The target was a DUF4440 domain-containing protein from Bacteroidota: MKKLILFLLLSIVCKVNAQTEKDKSQILSILDQQTKAWNNGDVSNFMKGYWESDSLMYIGKSGVTYGYNKTLENYKKNYPNKAAMGTLAFDIIKVNFIASNACFVVGKWHLTRPEKGDIGGHYTLLWKKINGEWVIVADHSS

The starting binder was a nanobody, numbered here sequentially along its chain: DVQLQASGGGSVQAGGSLRLSCVASQNVNLFLVLGWYRQVPGSQRERVALIMDGKTYYAGSVEGRFTISRDNAKNSIYLQMNNLKPEDSAVYYCRAVQGRRYWGQGTQVTVSS

A model of the two together, with the target as the first chain:
């Protein structure tokens, strides 16, 4: 009886660790796909990493933007062409699961723009798993 | 996982030449940006040369003297440095970009007057 309970507890811990690594890989894959979309000049596909909701929060120097559509519009306005978009890279600093369906990511972003000048900064991303899919629900980029 | 290995640094008299090499663990045609940077102690790392979108870009201080190139067959990036000056003395780093920024280890260049 006690040996069976210990075996069952160890099996549960192994399954939880495997799911966490799968979730981390999915989040990192979405970030990679975002860089690919951006680097192809495709802001609309870049936006597919974000929660498609009026409740999405994007926090920048000018304050909080609420909503997916407004955030997309601001990206198109601020990055109207490939010279402005440059070549995007992410450098991930921390991936911290705060619950089975919630993850906090800290990273760096960088745009290589040889004609307009390089820019970059940091972001913090709050991720949630919604309907089986990981999405960014809040983004604070500086 | 991408690894970059820079080499070819050394000591040279002013007016001399050096060729830096950077070998990638993956095919260099997979990268969107290839470049060389340099750093003098106490300063920020500065861009020296880039290949991006089939074009080359140079810092003004090295234009006409340095040439960046690539050899896809050898998975390598080069920096040919001609007419070297004491102010070119620095640790040189190669960089590649695809999703992330990948850096090589530094190689020291020292130019004596």
């Amino acid at each position: 009886m006690k040996k069976l309970i210990l075996f069952l507890l160890l099996s549960i811990v192994c399954k939880v660790n495997a799911q966490t690594e799968k979730d981390k890989s999915q989040i990192l894959s979405i970030l990679d796909q975002q860089t690919k979309a951006w680097n192809n000049g495709d802001v609309s596909n870049f936006m597919k990493g974000y929660w498609e909701s009026d409740s999405l929060m994007y926090i920048g120097k000018s304050g909080v933007t609420y909503g997916y559509n407004k955030t997309l519009e601001n990206y198109k306005k601020n990055y109207p062409n490939k010279a402005a978009m440059g070549t995007l890279a992410f450098d991930i600093i921390k991936v911290n699961f705060i619950a089975s369906n919630a993850c906090f990511v800290v990273g760096k972003w960088h745009l290589t723009r040889p004609e307009k000048g390089d820019i970059g900064g940091h972001y913090t991303l709050l991720w949630k798993k919604i309907n089986g899919e990981w999405v960014i629900v809040a983004d604070h980029s500086s | 996982d991408v690894q970059l290995q820079a080499s070819g640094g050394g000591s040279v008299q002013a007016g001399g030449s050096l060729r830096l090499s950077c070998v990638a663990s993956q095919n260099v045609n997979l990268f969107l940006v290839l470049g060389w940077y340099r750093q003098v102690p106490g300063s920020q790392r500065e861009r020296v040369a880039l290949i991006m979108d089939g074009k080359t870009y140079y810092a003004g201080s090295v234009e006409g003297r340095f040439t960046i190139s690539r050899d896809n067959a050898k998975n390598s990036i080069y920096l040919q440095m001609n007419n070297l000056k004491p102010e070119d003395s620095a640790v040189y780093y190669c960089r590649a970009v695809q999703g992330r920024r990948y850096w090589g280890q530094g190689t020291q260049v020292t130019v004596s007057s």

All structures and outcomes below were computed predictions, and none was measured in a laboratory.

## Trial 1: Leu50 and Val97

Following the replacements Leu50 to Lys and Val97 to Leu, the target was predicted to be bound far more weakly than by the starting nanobody. Leu50 in CDR2 had only grazed the target's Thr112 and Pro114, as Val97 in CDR3 had its Thr87, Leu88 and Ala89. The variant could not be placed reliably, and the effects of added charge and added bulk could not be separated. The starting design remained the parent sequence.

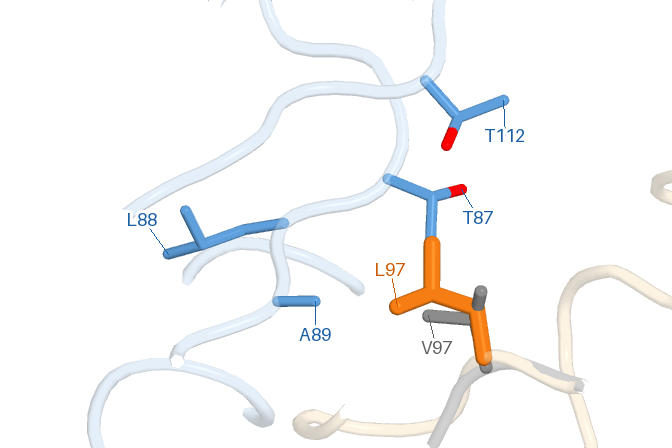
Val97 to Leu, laid onto the parent's pose near target Thr87, Leu88 and Ala89, with the old side chain gray, the new one orange and target residues blue. Here and below, any dashes link polar atoms that lie close in one sampled model; only those that persist from model to model count as bonds in the text.

## Trial 2: Met52

With Met52 changed to Ile, the binder was expected to bind about as readily as before. Methionine had rested against the target's loop residues Gly86 and Pro114, whereas the shorter, branched isoleucine kept only Pro114. A new hydrogen bond from binder Arg47 to the Pro114 backbone may have compensated. The replacement was not kept.

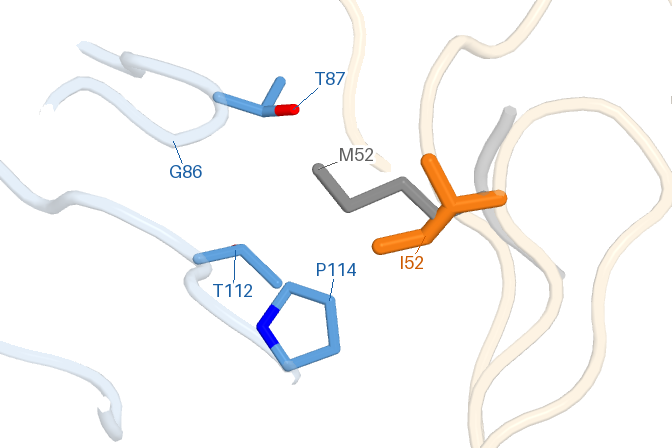
Met52 to Ile, with target Gly86, Thr87, Thr112 and Pro114.

## Trial 3: Gly99

The Gly99 to Tyr variant's predicted engagement with the target weakened. Glycine, in CDR3, had formed a backbone-to-backbone hydrogen bond with target Phe90. Tyrosine preserved it and also lay against Asp32 and Lys36 on a target helix. These charged neighbors may have offered the ring little nonpolar shelter, although the contacts alone did not explain the decline. Glycine stayed.

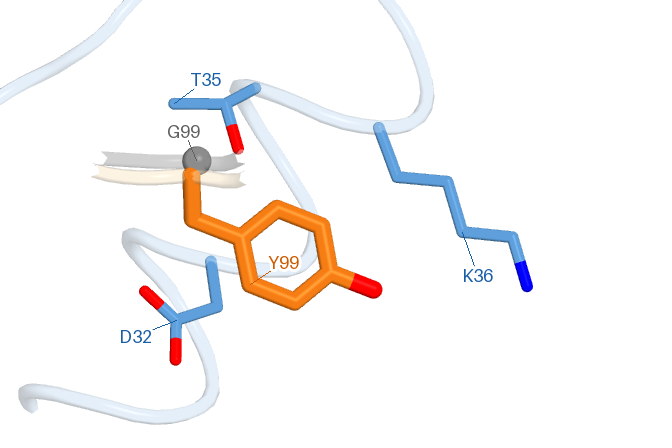
Gly99 to Tyr, beside target Asp32, Thr35 and Lys36.

## Trial 4: Gly99 and Arg100

The joint effect of Gly99 to Phe and Arg100 to Ser was computed to be favorable for binding. Phe99 kept the backbone bond and settled between the target's helix (Leu31, Asp32, Thr35) and strand (Phe90, Ile92), a largely nonpolar site suited to a ring without a hydroxyl. Where Arg100 had merely brushed the strand, Ser100 hydrogen-bonded to the Phe90 backbone, and binder Met52 also gained contact with target Thr87. Neither replacement could be credited alone, and both entered the parent sequence.

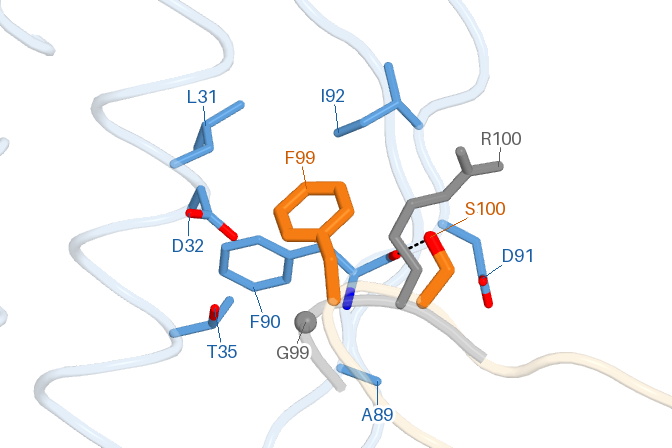
Gly99 to Phe and Arg100 to Ser, with target Leu31, Asp32, Thr35, Phe90 and Ile92.

## Trial 5: Phe99

After the change of Phe99 to Ile, the target was predicted to be held far less well than by the parent sequence. No dependable binding geometry emerged. Isoleucine is also hydrophobic, so the site between helix and strand probably called for the reach or flat face of the ring. Phe99 was retained.

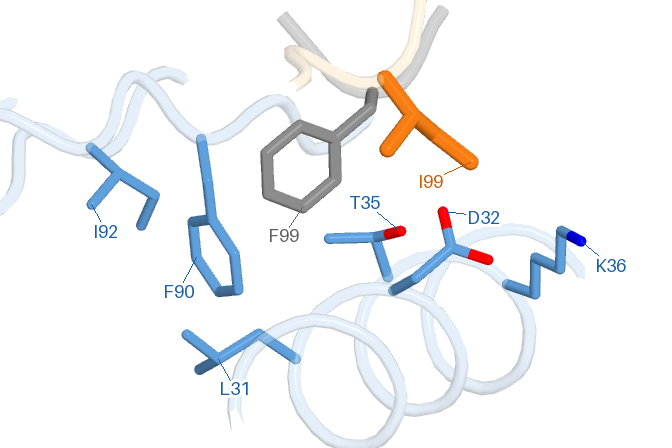
Phe99 to Ile, among target Leu31, Asp32, Thr35, Phe90 and Ile92.

## Trial 6: Leu32 and Leu50

Carrying Leu32 to Gly and Leu50 to Phe, the binder was expected to bind much less readily. Glycine removed the CDR1 side chain that had leaned on target Asn39 and Thr87, while phenylalanine added bulk near target Thr112 and Pro114. Either a gap or crowding could have been responsible, but the modelled complex was too uncertain to tell. Both were discarded.

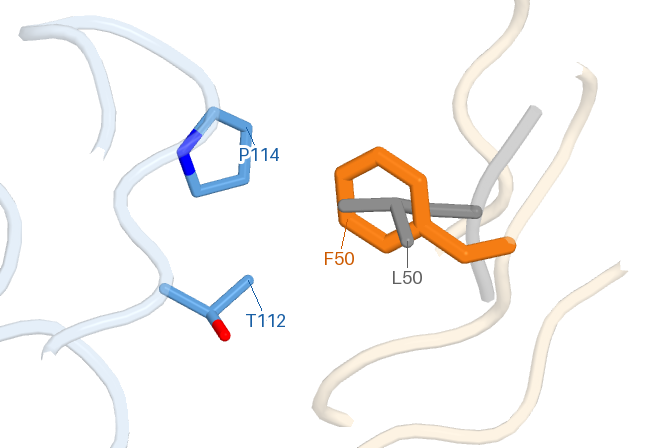
Leu50 to Phe, near target Thr112 and Pro114.

## Trial 7: Val33

The Val33 to Pro variant's modelled engagement fell sharply. Proline still touched target Thr87 and Thr112, and binder Leu50 and Met52 gained contact with Thr112. However, binder Leu32 lost its hold on target Asn39 and Thr87, and binder Arg95 lost its hydrogen bond to Thr112. Proline restricts the backbone and lacks an amide hydrogen, so it plausibly distorted CDR1. Valine was kept.

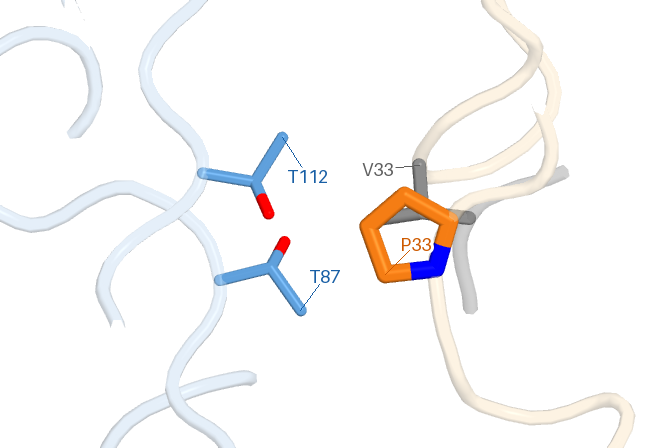
Val33 to Pro, with target Thr87 and Thr112.

## Trial 8: Ser100

Changing Ser100 to Val had a strongly unfavorable predicted effect on binding. The variant had no well-defined position on the target. Valine lacks the hydroxyl with which serine could bond to the backbone of target Phe90, and its branched side chain may have fitted poorly so near the strand. The parent sequence was unchanged.

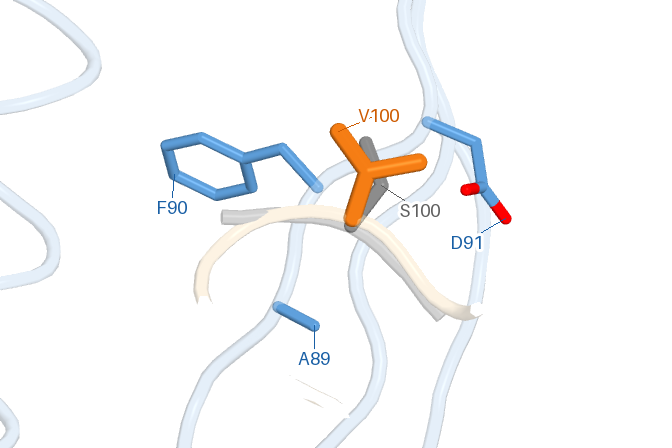
Ser100 to Val, beside target Ala89, Phe90 and Asp91.

## Trial 9: Asp53

Following the replacement Asp53 to Arg, the target was predicted to be bound about as well as by the parent sequence. Aspartate, in CDR2, had formed a salt bridge with target Lys82. Arginine instead hydrogen-bonded to the target's Thr87 and Asn39 backbone. This exchange of polar partners apparently offset the charge reversal, and it was not carried forward.

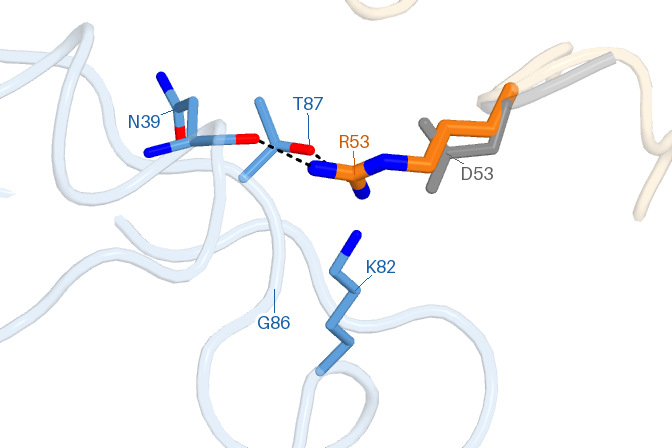
Asp53 to Arg, with target Asn39, Lys82, Gly86 and Thr87.

## Trial 10: Leu32

With Leu32 changed to Tyr, the binder was predicted to bind more readily. Tyrosine met the same target residues, Asn39 and Thr87, while binder Met52 lost contact with Thr87 and binder Arg101 lost its backbone hydrogen bond to target Asp91. The contacts thus gave no clear reason for the gain, though a broad ring with a polar tip may have covered this polar patch better. Tyr32 joined the parent sequence.

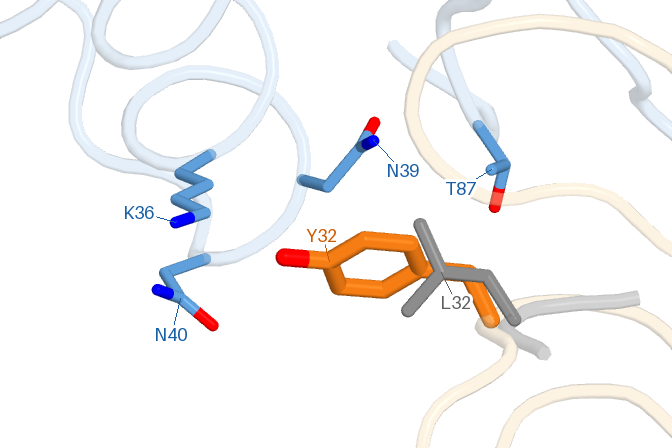
Leu32 to Tyr, near target Lys36, Asn39, Asn40 and Thr87.

## Trial 11: Ser100 and Arg101

In the variant combining Ser100 to Asp and Arg101 to Tyr, computed engagement dropped steeply. In the parent, Ser100 hydrogen-bonded to the target's Asp91 and Phe90 backbone. Arg101 formed a salt bridge with Asp91 and lay against target His110, despite the like charge of target Lys108 nearby. Adding a negative charge and removing a positive one beside Asp91 could have caused repulsion, but there was no trustworthy structure to show it. Neither was adopted.

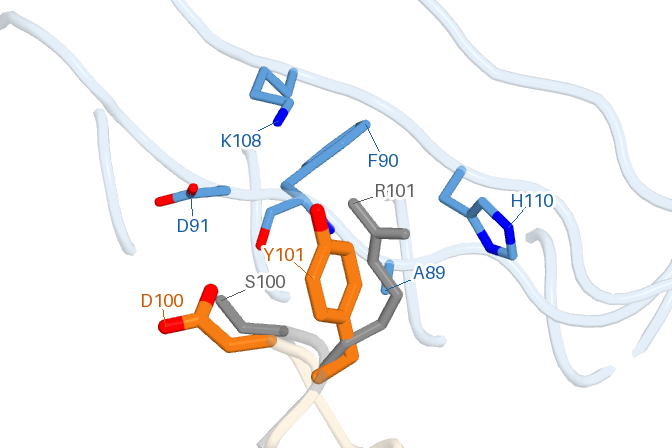
Ser100 to Asp and Arg101 to Tyr, with target Phe90, Asp91, Lys108 and His110.

## Trial 12: Val97

The predicted effect of Val97 to Thr on binding was roughly neutral. These similarly shaped residues both only skimmed the target strand around Thr87 and Ala89, which probably left room for a hydroxyl. Binder Arg101 traded its salt bridge with target Asp91 for a hydrogen bond to His110, and binder Met52 regained Thr87. Val97 remained.

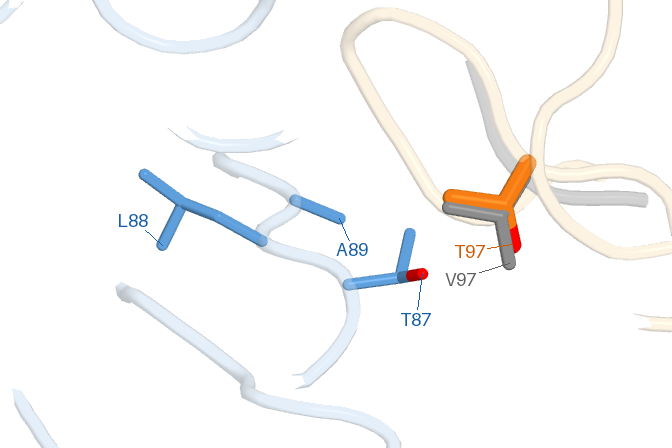
Val97 to Thr, beside target Thr87, Leu88 and Ala89.

## Trial 13: Ser100 and Arg101

After the replacements Ser100 to Asn and Arg101 to Tyr, the target was expected to be bound far more weakly than by the parent sequence. Asn100 hydrogen-bonded to target Asp91 but not to the Phe90 backbone. Tyr101 covered target Ala89, Asp91 and His110 but could form no salt bridge. Either loss might have mattered, and new contacts from binder Arg47 and Met52 did not compensate. The pair was dropped.

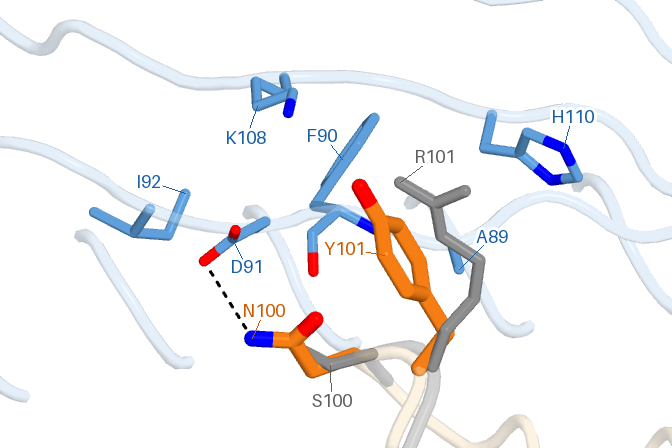
Ser100 to Asn and Arg101 to Tyr, with target Ala89, Phe90, Asp91 and His110.

## Trial 14: Tyr32

With Tyr32 changed to Ser, the binder was predicted to bind far less readily. Serine scarcely reached target Asn39 and Thr87, and the hydrogen bond from binder Arg95 to target Thr112 disappeared. Since leucine had also served here, size seemed to matter more than simply having a hydroxyl. Tyrosine was retained.

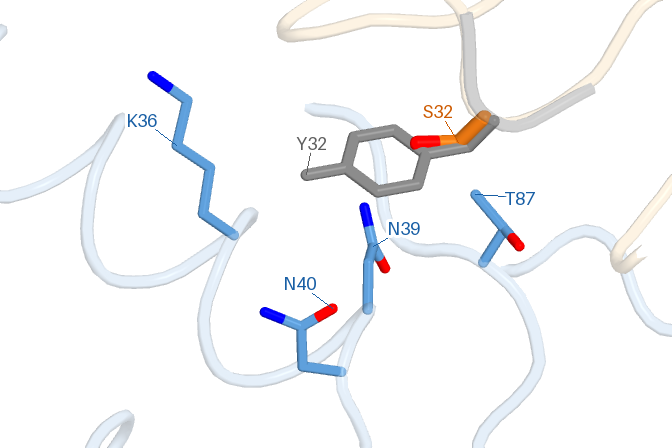
Tyr32 to Ser, near target Lys36, Asn39, Asn40 and Thr87.

## Trial 15: Tyr32 and Val97

The variant bearing Tyr32 to Arg and Val97 to Ala showed greatly diminished predicted engagement. A flexible, charged side chain replaced the ring at target Asn39 and Thr87, while alanine trimmed a residue close to the target strand. Without a reliable complex, the loss could not be assigned to either, and the parent sequence stood.

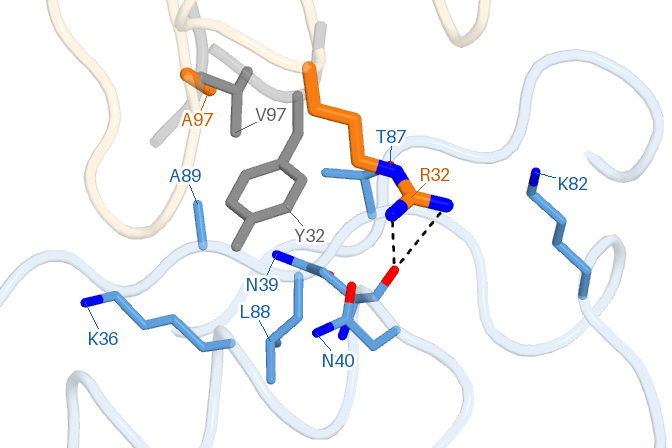
Tyr32 to Arg and Val97 to Ala, with target Asn39, Thr87, Leu88 and Ala89.

## Trial 16: Tyr57 and Ser100

Together, Tyr57 to Ile and Ser100 to Ile were computed to be highly unfavorable for binding. The former removed a CDR2 ring that had rested on target Pro114, and the latter removed the hydroxyl facing target Phe90 and Asp91. The binder's placement was uncertain. The result echoed that of valine at position 100, so it revealed little about Tyr57 itself. Neither replacement was kept.

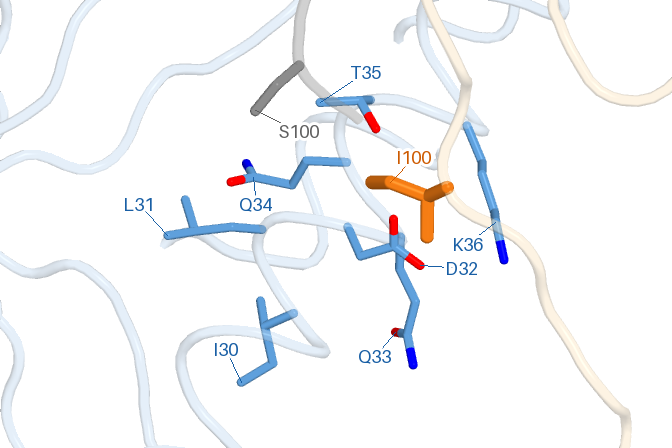
Ser100 to Ile, laid onto the parent's pose, with target residues Ile30 through Lys36.

## Trial 17: Phe99

Following the change of Phe99 to Leu, the target was predicted to be bound much less well than by the parent sequence. Leucine kept the backbone bond to target Phe90 and contact with Asp32, but no longer nestled against Leu31, Thr35, Phe90 or Ile92. This supported the inference that the phenyl ring filled a site that aliphatic side chains could not. Phe99 stayed.

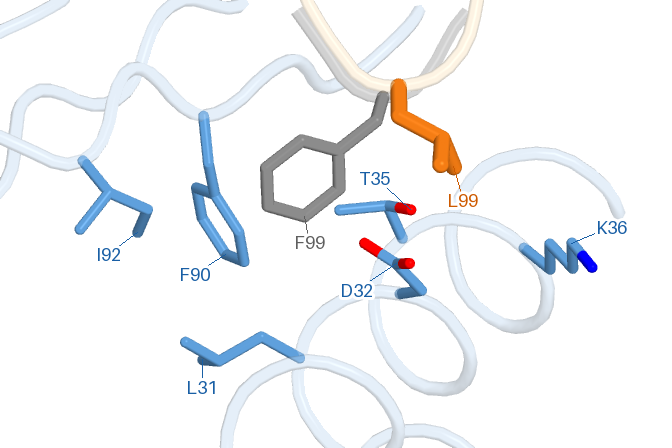
Phe99 to Leu, among target Leu31, Asp32, Thr35, Phe90 and Ile92.

## Trial 18: Arg95

With Arg95 changed to Gln, the binder was expected to bind more readily. Arginine, in CDR3, had hydrogen-bonded to target Thr112, whereas glutamine made no persistent target contact. Hydrogen bonds appeared instead from binder Tyr57 to target Glu115 and from binder Arg101 to target His110. The benefit was probably indirect, with a smaller, neutral residue letting nearby side chains settle. Gln95 was carried forward.

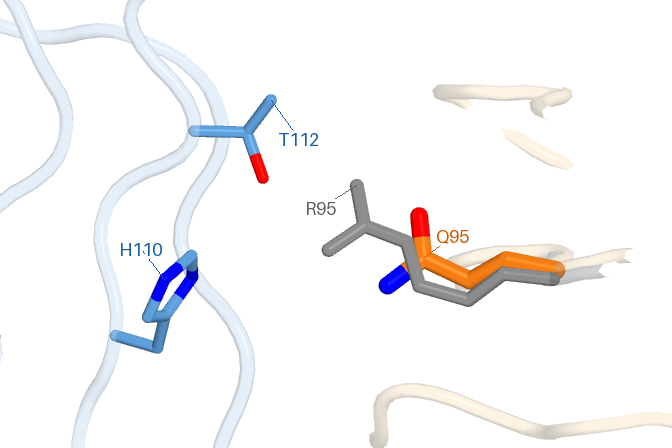
Arg95 to Gln, near target His110 and Thr112.

## What the predictions favored

The best design combined Leu32 to Tyr, Arg95 to Gln, Gly99 to Phe and Arg100 to Ser. Its interface was modelled with confidence, and it was predicted to bind far better than the starting nanobody.

Its sequence was: DVQLQASGGGSVQAGGSLRLSCVASQNVNLFYVLGWYRQVPGSQRERVALIMDGKTYYAGSVEGRFTISRDNAKNSIYLQMNNLKPEDSAVYYCQAVQFSRYWGQGTQVTVSS

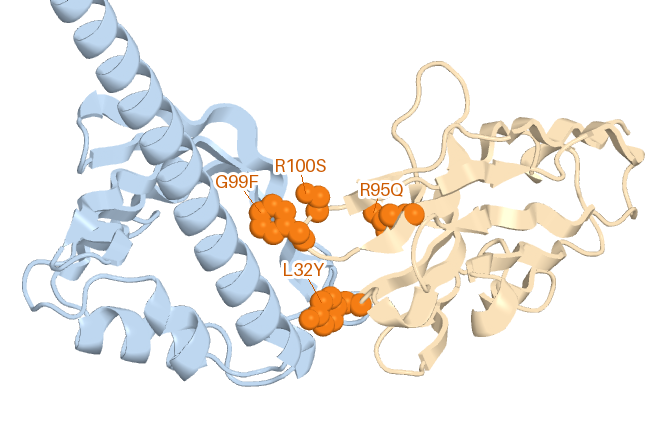
The whole final complex, with the target pale blue, the binder pale orange and side chains that differ from the start as orange spheres.

The predictions favored a CDR3 that bonded to the target's backbone at Phe90 and set phenylalanine at position 99 between helix and strand. They preferred a small hydrogen-bonding serine at 100, facing target Phe90 and Asp91, and glutamine over arginine at 95, even at the price of a direct bond. Binder Arg101 ended against target His110 without its earlier salt bridge, but was never varied alone.

In CDR1, they favored a broad tyrosine at 32 over target Asn39 and Thr87, with valine at 33 against Thr87 and Thr112. Binder Leu50, Met52 and Tyr57 gave target Pro114 a largely nonpolar surround, and framework Arg47 paired with target Asp118. The replacements tried singly at binder positions 52, 53 and 97 made little difference.

The choices to avoid in the binder were leucine, isoleucine or tyrosine at 99, valine at 100, serine at 32 and proline at 33. Other replacements at 32 and 100, and lysine or phenylalanine at 50, were also disfavored, though only in pairs that left their own share uncertain.